# Designing a nanobody against uroporphyrin-III C-methyltransferase

The target is uroporphyrin-III C-methyltransferase from Alphaproteobacteria, possibly a single domain of it.

Target sequence: MPPARPPIPDTPGERIRVKRIYRAARVSDGKRILVDRLWPRGVAKDRARLFDWCKDIAPSDTLRHWFHANPDQWQDFSTRYRAELATREDLVCELAGYAQGDVVTLLYASKDEEHNNAVVLRDCLRRWLEREGKNDRPT

Starting nanobody, numbered sequentially along its chain: DVQLVESGGGVVQPGGSLRLSCVASGYSISDMQLGWYRQAPGKEREKVAHITILGNTLYADSAKGRFTISRDESKNTVYLQMNSLRPEDTAAYYCRAELYRNGADYWGQGTLVTVSS

Co-folded model of the target and the binder:
Amino acid sequence: MPPARPPIPDTPGERIRVKRIYRAARVSDGKRILVDRLWPRGVAKDRARLFDWCKDIAPSDTLRHWFHANPDQWQDFSTRYRAELATREDLVCELAGYAQGDVVTLLYASKDEEHNNAVVLRDCLRRWLEREGKNDRPT
Amino acid sequence: DVQLVESGGGVVQPGGSLRLSCVASGYSISDMQLGWYRQAPGKEREKVAHITILGNTLYADSAKGRFTISRDESKNTVYLQMNSLRPEDTAAYYCRAELYRNGADYWGQGTLVTVSS
């Protein structure tokens, strides 16, 4: 029998997590979604235990290449990636929707666990969920 | 290289049904993430449905309950069954395959679906 899944946080925003894909998959990860544009080296699809690979929500190739050349410019990367995400509200809405009933773990390959695309995306999804809570009220 | 050929589009009345087919060649669909997208005139291309790497089927809100994506690995084919069609479903429909190992994207040429009242 698989182990019981731990309780899901009550606040939808607290259900959005980030995790490096090379760390062991756990049942507590819930819906595991890869948010990099490129498939990570050395990861077999059946061992990744992905719910989905949403490569279209990843930073554009232009932004990814720019940040690779300018890794010390985290604030500029964050600003530019948030601007890209603003043009893809369809994908943001889709991913945030999974957090209504489950943990969502955004997976990434970068060695930098603090400054990567998944961290920016998590914050964007959390803000989306906060805004949707306000927008669901009767007007 | 992967080639994708869509078929099954056409003209249908509201409430009708169509089944789109996308035949892949050059690579097995069992190793792909597969999807259907559409683009109406003057609008951006949008995802309609896809089959994840683990075989889960996922749908846009506009398609839920009406459309079904499926695949047949023996024919290397992905399908979109579209029921209860509406005029707003009128679009060119495209098949997409994403190879997980190298990240390559492949798109079909599209098949036109027209729902006229």

Every structure and every effect on binding described here is computed, not measured.

## CDR3 and the tip of CDR2

Does Glu98Thr/Tyr100Pro make a stronger binder, a weaker one, or change nothing? The prediction is much weaker. In the starting design, our first baseline, CDR3's Glu98 rests against the target's Lys55, and Tyr100 against its Trp39 and Lys45. The variant cannot be placed reliably. Proline removes the aromatic ring and constrains the backbone, which may matter, but neither swap is tested alone.

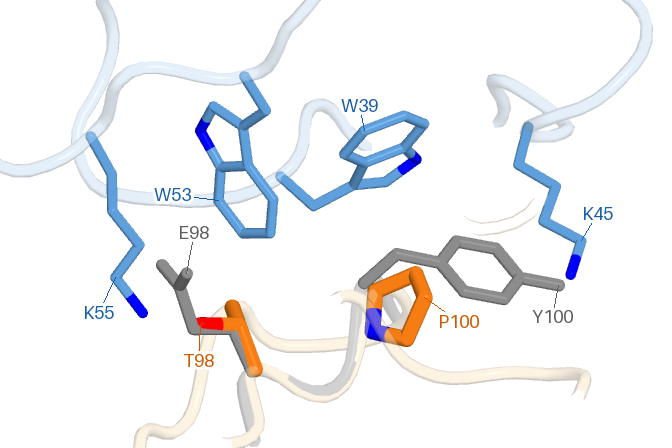
Glu98Thr/Tyr100Pro laid onto the baseline's pose near the target's Trp39, Lys45 and Lys55, with old side chains gray, new ones orange and target residues blue. Dashes in these pictures mark polar contacts in a single prediction; the text follows the consensus of the predictions, so the two can differ.

Say we build Leu54Phe/Ala104Phe: is that a gain or a loss? A predicted loss. CDR2's Leu54 lies against the target's Arg49 and Leu50, while phenylalanine keeps Leu50 but trades Arg49 for Trp39 and Lys45. Position 104 in CDR3 only grazes the target's Lys55 either way, so its added bulk finds little use.

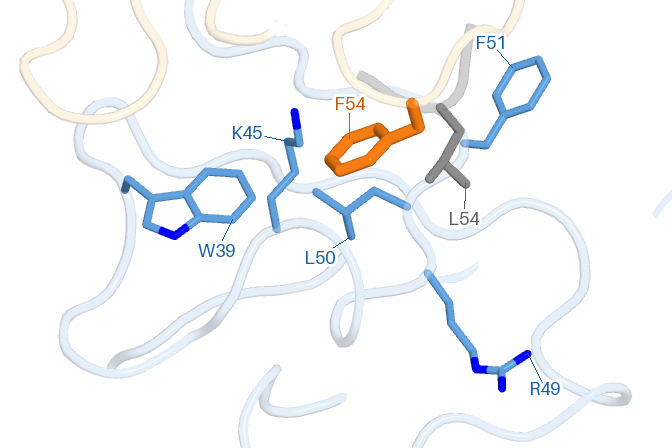
Leu54Phe with the target's Trp39, Lys45, Arg49 and Leu50.

Does Glu98Asp/Gly103Asn tend to improve binding or spoil it? It is predicted to improve it, and this variant becomes the baseline. Glu98 sits near the target's like-charged Asp56; the shorter Asp98 avoids that and forms a salt bridge with the target's Lys55, as the binder's Asp105 loses its own. Asn103 gives up glycine's backbone hydrogen bond to Lys55, but meets the target's Leu38 and bonds to the Trp39 backbone. The binder's Tyr100 also reaches the target's Trp53. Either swap could be responsible.

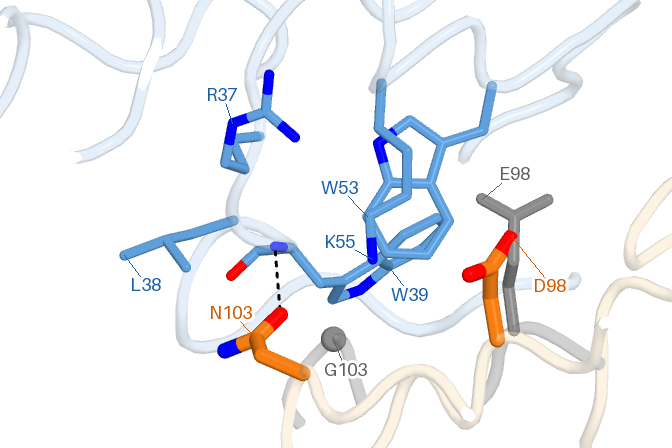
Glu98Asp/Gly103Asn with the target's Leu38, Trp39, Trp53 and Lys55.

## CDR2 along the target's Phe51 and Asp52

With Ser30Glu/Leu58Phe, would you call the binder stronger or weaker? Weaker, as modelled. Position 30 in CDR1 holds the target's Lys45 through its backbone, and glutamate adds no salt bridge. Phe58 leaves leucine's place against the target's Phe51 and Asp52 for its Tyr98. That shift may cost more than is repaid by a new hydrogen bond from the binder's Asn56 to the Phe51 backbone.

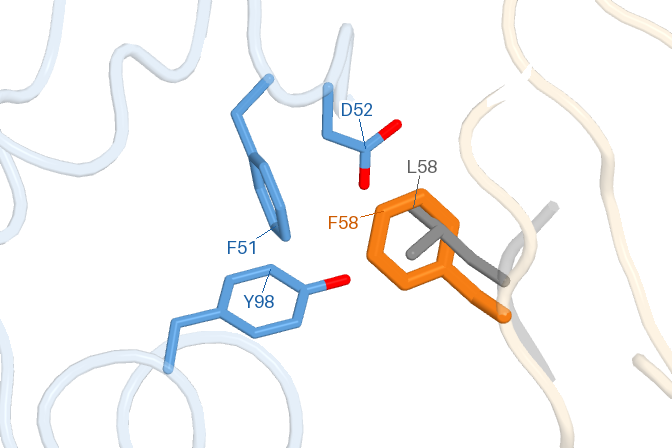
Leu58Phe with the target's Phe51, Asp52 and Tyr98.

What does Asn56Arg do to binding? It enhances predicted binding and joins the baseline. The binder's Asn56 only brushes the target's Leu50 and Phe51. Arginine lies against Phe51 and hydrogen-bonds to its backbone, so the gain probably comes from a long side chain that offers both contact surface and hydrogen-bond donors.

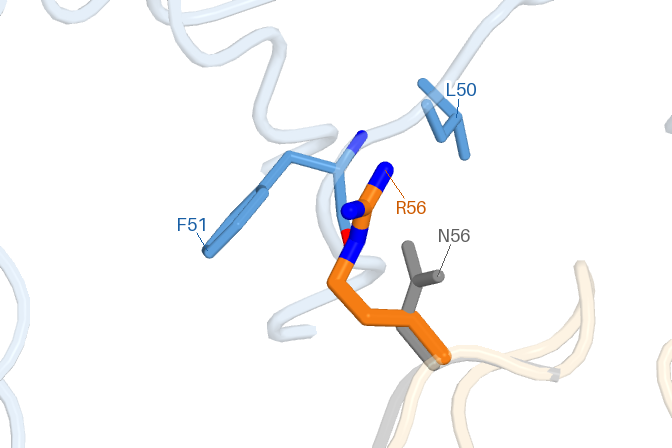
Asn56Arg with the target's Leu50 and Phe51.

Up, down or flat: where does Thr52Phe/Ile53Thr take binding? Far down, in the prediction. In the baseline, the binder's Thr52 touches the target's Asp52, and Ile53 rests on the target's Trp39 and Lys45. No dependable pose emerges for the variant. A large ring may crowd the aspartate, and threonine offers the tryptophan less nonpolar surface, but these are inferences.

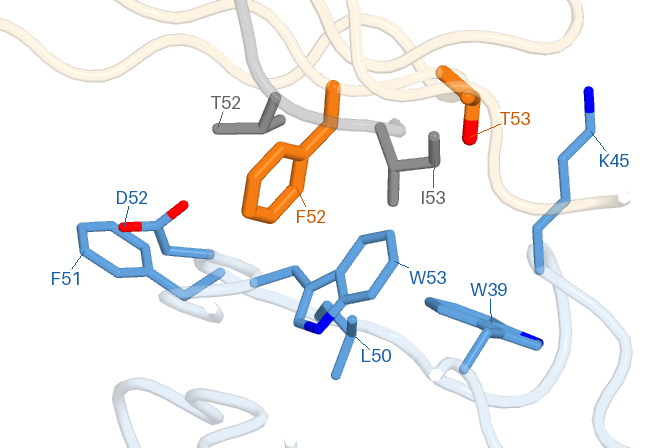
Thr52Phe/Ile53Thr with the target's Trp39, Lys45 and Asp52.

## CDR3 and its neighbors, from the target's Leu38 to Asp56

Is Thr52Ser/Asn103Pro stronger, weaker or unchanged? It is computed to be weaker. Ser52 still touches the target's Asp52. Pro103 keeps the target's Leu38 and gains a backbone hydrogen bond to Lys55, but loses asparagine's bond to Trp39. The binder's Tyr100 also leaves the target's Trp53, and Asp105 nears the target's like-charged Asp56. These changes suggest a less favorable fit of CDR3.

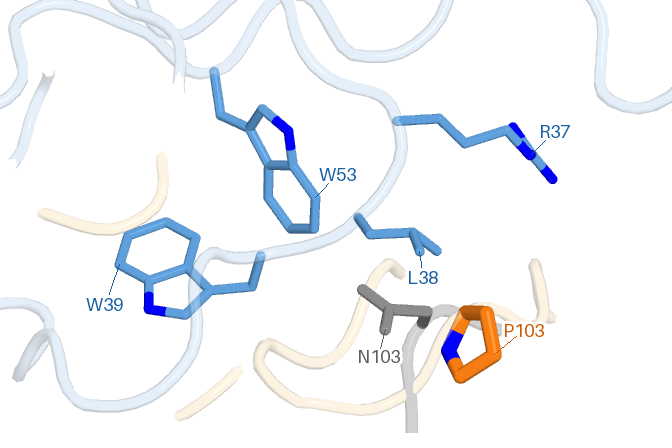
Asn103Pro with the target's Leu38, Trp39 and Trp53.

Suppose we introduce Leu54Phe/Arg96Trp: gain or loss? A large predicted loss, with no trustworthy pose. The binder's Leu54 now nestles against the target's Lys45, Arg49 and Leu50, while CDR3's Arg96 forms a salt bridge with the target's Asp56. Tryptophan cannot supply that charge. Phe54 appears in an earlier setback too, so both swaps are suspect.

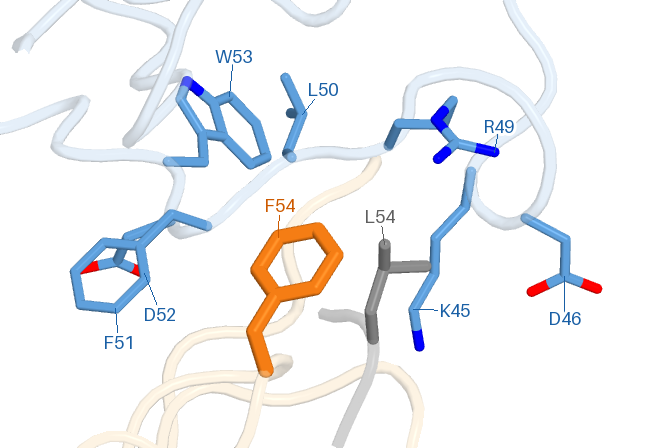
Leu54Phe with the target's Lys45, Arg49 and Leu50.

Does Ala104Ser help or hurt? It seems to do neither in the prediction, and alanine stays. The binder's Ala104 has no lasting contact with the target, and serine merely skims the target's Lys55. The added hydroxyl apparently finds no useful partner.

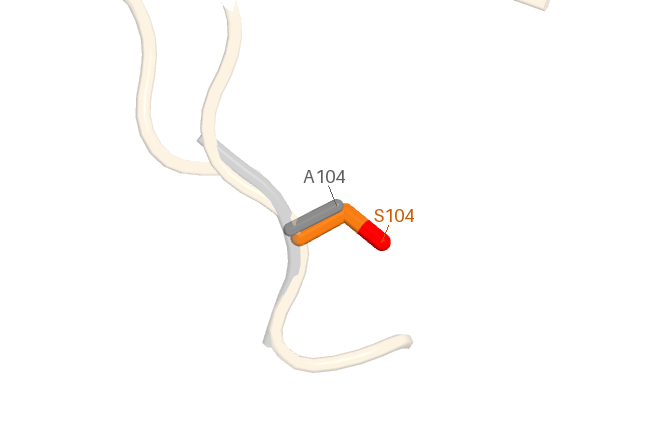
Ala104Ser, with no target residue close enough to be drawn.

Would Asp31Gln/Asn103Phe give a stronger or a weaker binder? A far weaker one is predicted, and its placement is uncertain. CDR1's Asp31 only grazes the target's Lys45 in this baseline, though glutamine removes a complementary charge. Phenylalanine at 103 cannot reproduce asparagine's side-chain hydrogen bond to the target's Trp39 backbone, and may be too bulky beside Leu38.

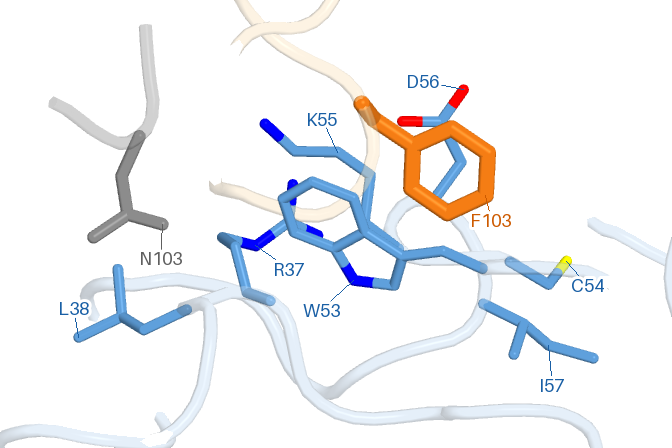
Asn103Phe laid onto the baseline's pose near the target's Leu38, Trp53 and Lys55.

How does Asp98Trp affect binding? It impairs modelled binding. The binder's Asp98 sits against the target's Lys55, and tryptophan keeps that contact while adding the target's Trp53. Because this swap stands alone, it suggests that a small acid beside the lysine is worth more than extra aromatic surface.

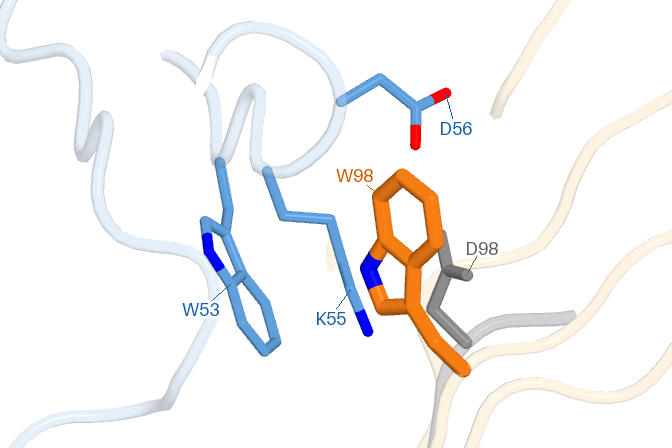
Asp98Trp with the target's Trp53, Lys55 and Asp56.

Does Leu58Gln/Asn103Gln send binding up, down or nowhere? Sharply down, by prediction. Gln58 keeps the target's Phe51 and hydrogen-bonds to its Tyr98 but leaves Asp52, and the binder's Arg56 loses its bond to the Phe51 backbone. Gln103 retains both the Leu38 contact and the bond to the target's Trp39. The visible losses lie in CDR2, although they hardly explain so large a drop.

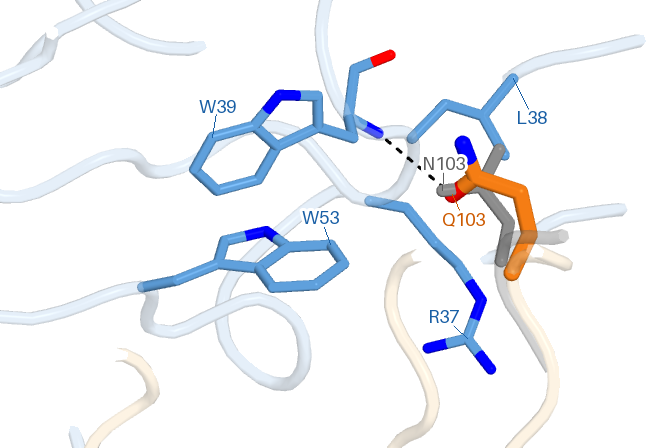
Asn103Gln with the target's Leu38 and Trp39.

Where does Leu58Glu/Tyr100Ile belong: stronger, weaker or unchanged? It is expected to be much weaker. Glu58 gives up leucine's fit against the target's Phe51 and Asp52, retaining only glancing contact with Phe51 and Tyr98. It also puts an acid on an aromatic, acidic patch. Ile100 touches the same target residues as tyrosine, Trp39, Lys45 and Trp53, though perhaps less snugly.

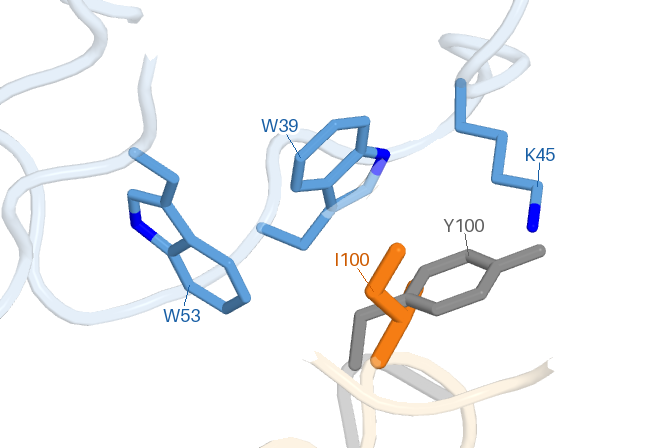
Tyr100Ile with the target's Trp39, Lys45 and Trp53.

Say we make Asn103Val alone: gain, loss or no real change? A computed loss. Valine still touches the target's Leu38, but its side chain cannot hydrogen-bond to the Trp39 backbone, and the binder's Tyr100 slips off the target's Trp53. Asparagine thus seems to contribute its own bond and to help position the loop.

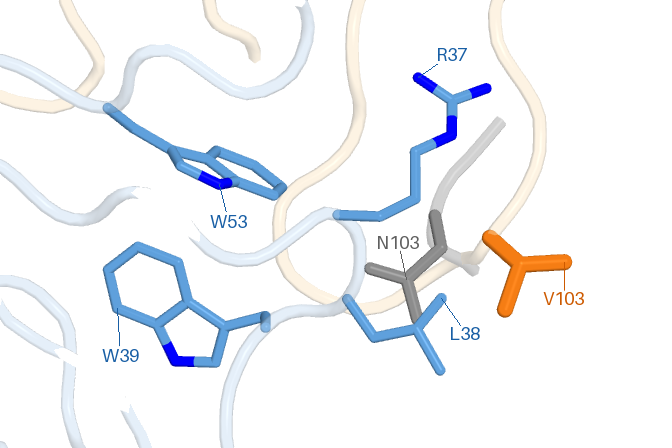
Asn103Val with the target's Leu38, Trp39 and Trp53.

## Around the target's Trp53

Is Ile53Leu/Asp105Thr likely to improve or spoil binding? The prediction is an improvement, and both swaps enter the baseline. The binder's Leu53 keeps the target's Trp39 and trades Lys45 for Trp53, so it touches both tryptophans. In CDR3, Thr105 hydrogen-bonds to the target's Lys55, which Asp105 only brushes, and Asn103 adds a backbone bond to that lysine. Better nonpolar fit and better hydrogen bonding may each contribute.

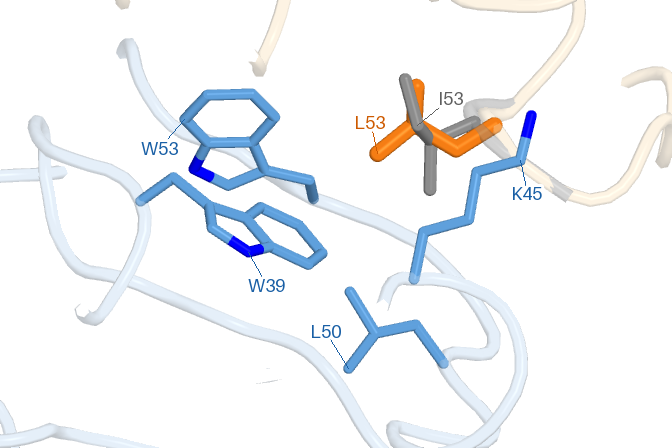
Ile53Leu with the target's Trp39, Lys45 and Trp53.

Would you call the Gln33Lys variant stronger or weaker? Neither: predicted binding is comparable, and glutamine stays. In CDR1, both side chains hydrogen-bond to the backbone of the target's Trp53. Lysine adds a salt bridge with the target's Asp52, but the binder's Leu58 loses touch with that residue, which may offset the gain.

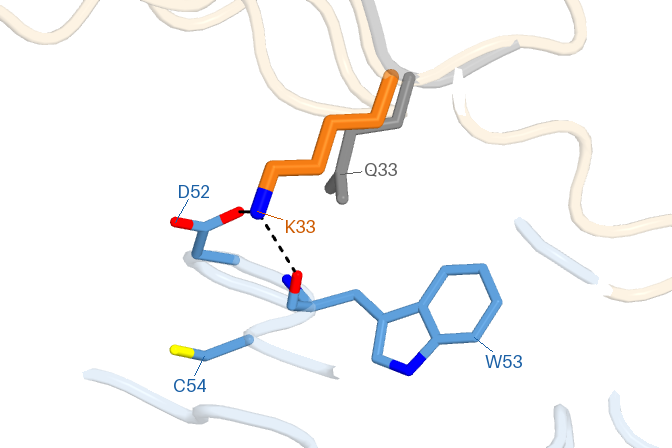
Gln33Lys with the target's Asp52 and Trp53.

What happens to binding with Thr52Gln/Tyr100Leu? It is greatly impaired in the prediction. Gln52 keeps threonine's contact with the target's Asp52 and adds hydrogen bonds to it and to the Phe51 backbone. However, the binder's Leu53 leaves the target's Trp53, and Leu54 leaves the target's Arg49, as though the longer side chain displaces CDR2. Leu100 keeps tyrosine's partners but lacks its ring, so either swap could be at fault.

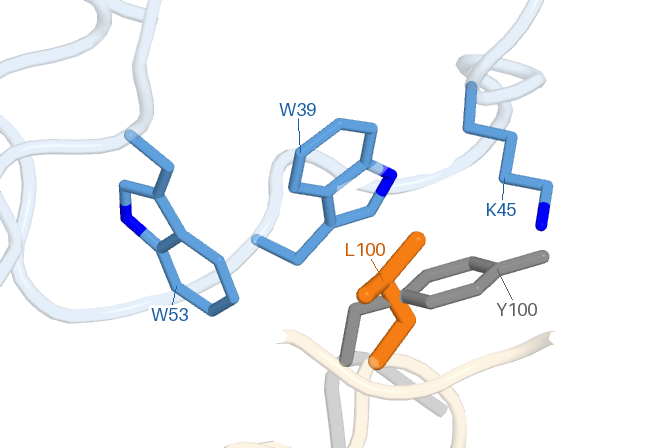
Tyr100Leu with the target's Trp39, Lys45 and Trp53.

## What the target wants from a binder

The best design carries Ile53Leu/Asn56Arg/Glu98Asp/Gly103Asn/Asp105Thr. Its modelled interface is confident, and it is predicted to bind far better than the starting nanobody.

Final sequence: DVQLVESGGGVVQPGGSLRLSCVASGYSISDMQLGWYRQAPGKEREKVAHITLLGRTLYADSAKGRFTISRDESKNTVYLQMNSLRPEDTAAYYCRADLYRNNATYWGQGTLVTVSS

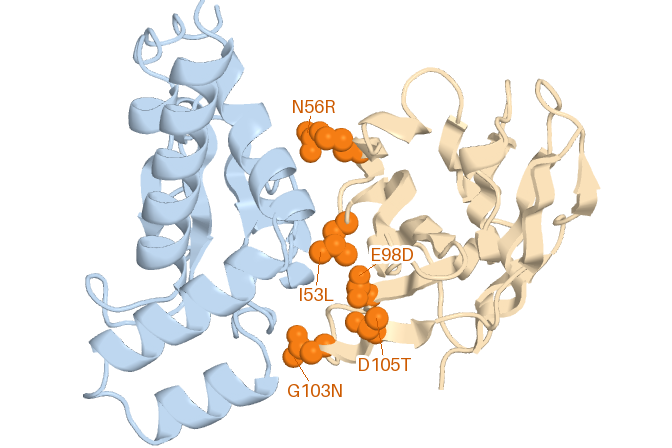
The final complex, with the target pale blue, the binder pale orange and side chains that differ from the start as orange spheres.

The predictions favor nonpolar cover for the target's Trp39 and Trp53, supplied by the binder's Leu53 and Tyr100. Along the target's Arg49 to Asp52, they favor leucines at binder positions 54 and 58, a compact threonine at 52, and arginine at 56 against Phe51. Apart from Arg56, these preferences come from paired swaps and remain tentative.

In CDR3, the predictions favor a short acid at 98 and a hydroxyl at 105 for the target's Lys55, a positive Arg96 for its Asp56, and a small amide at 103 for the Trp39 backbone. Position 33 accepts glutamine or lysine as a donor to the target's Trp53 backbone, and 104 accepts alanine or serine. The binder's Ser30 and Asp31 hold the target's Lys45, His50 bonds to its Asp52, and framework Lys47 pairs with its Glu94, though none of these is tested alone.

The predictions argue against bulky rings at binder positions 52, 54, 96, 98 and 103, against replacing Leu58 or Tyr100, and against losing the hydrogen bond from 103. An added contact is not enough in itself, particularly when neighboring contacts are lost along the way.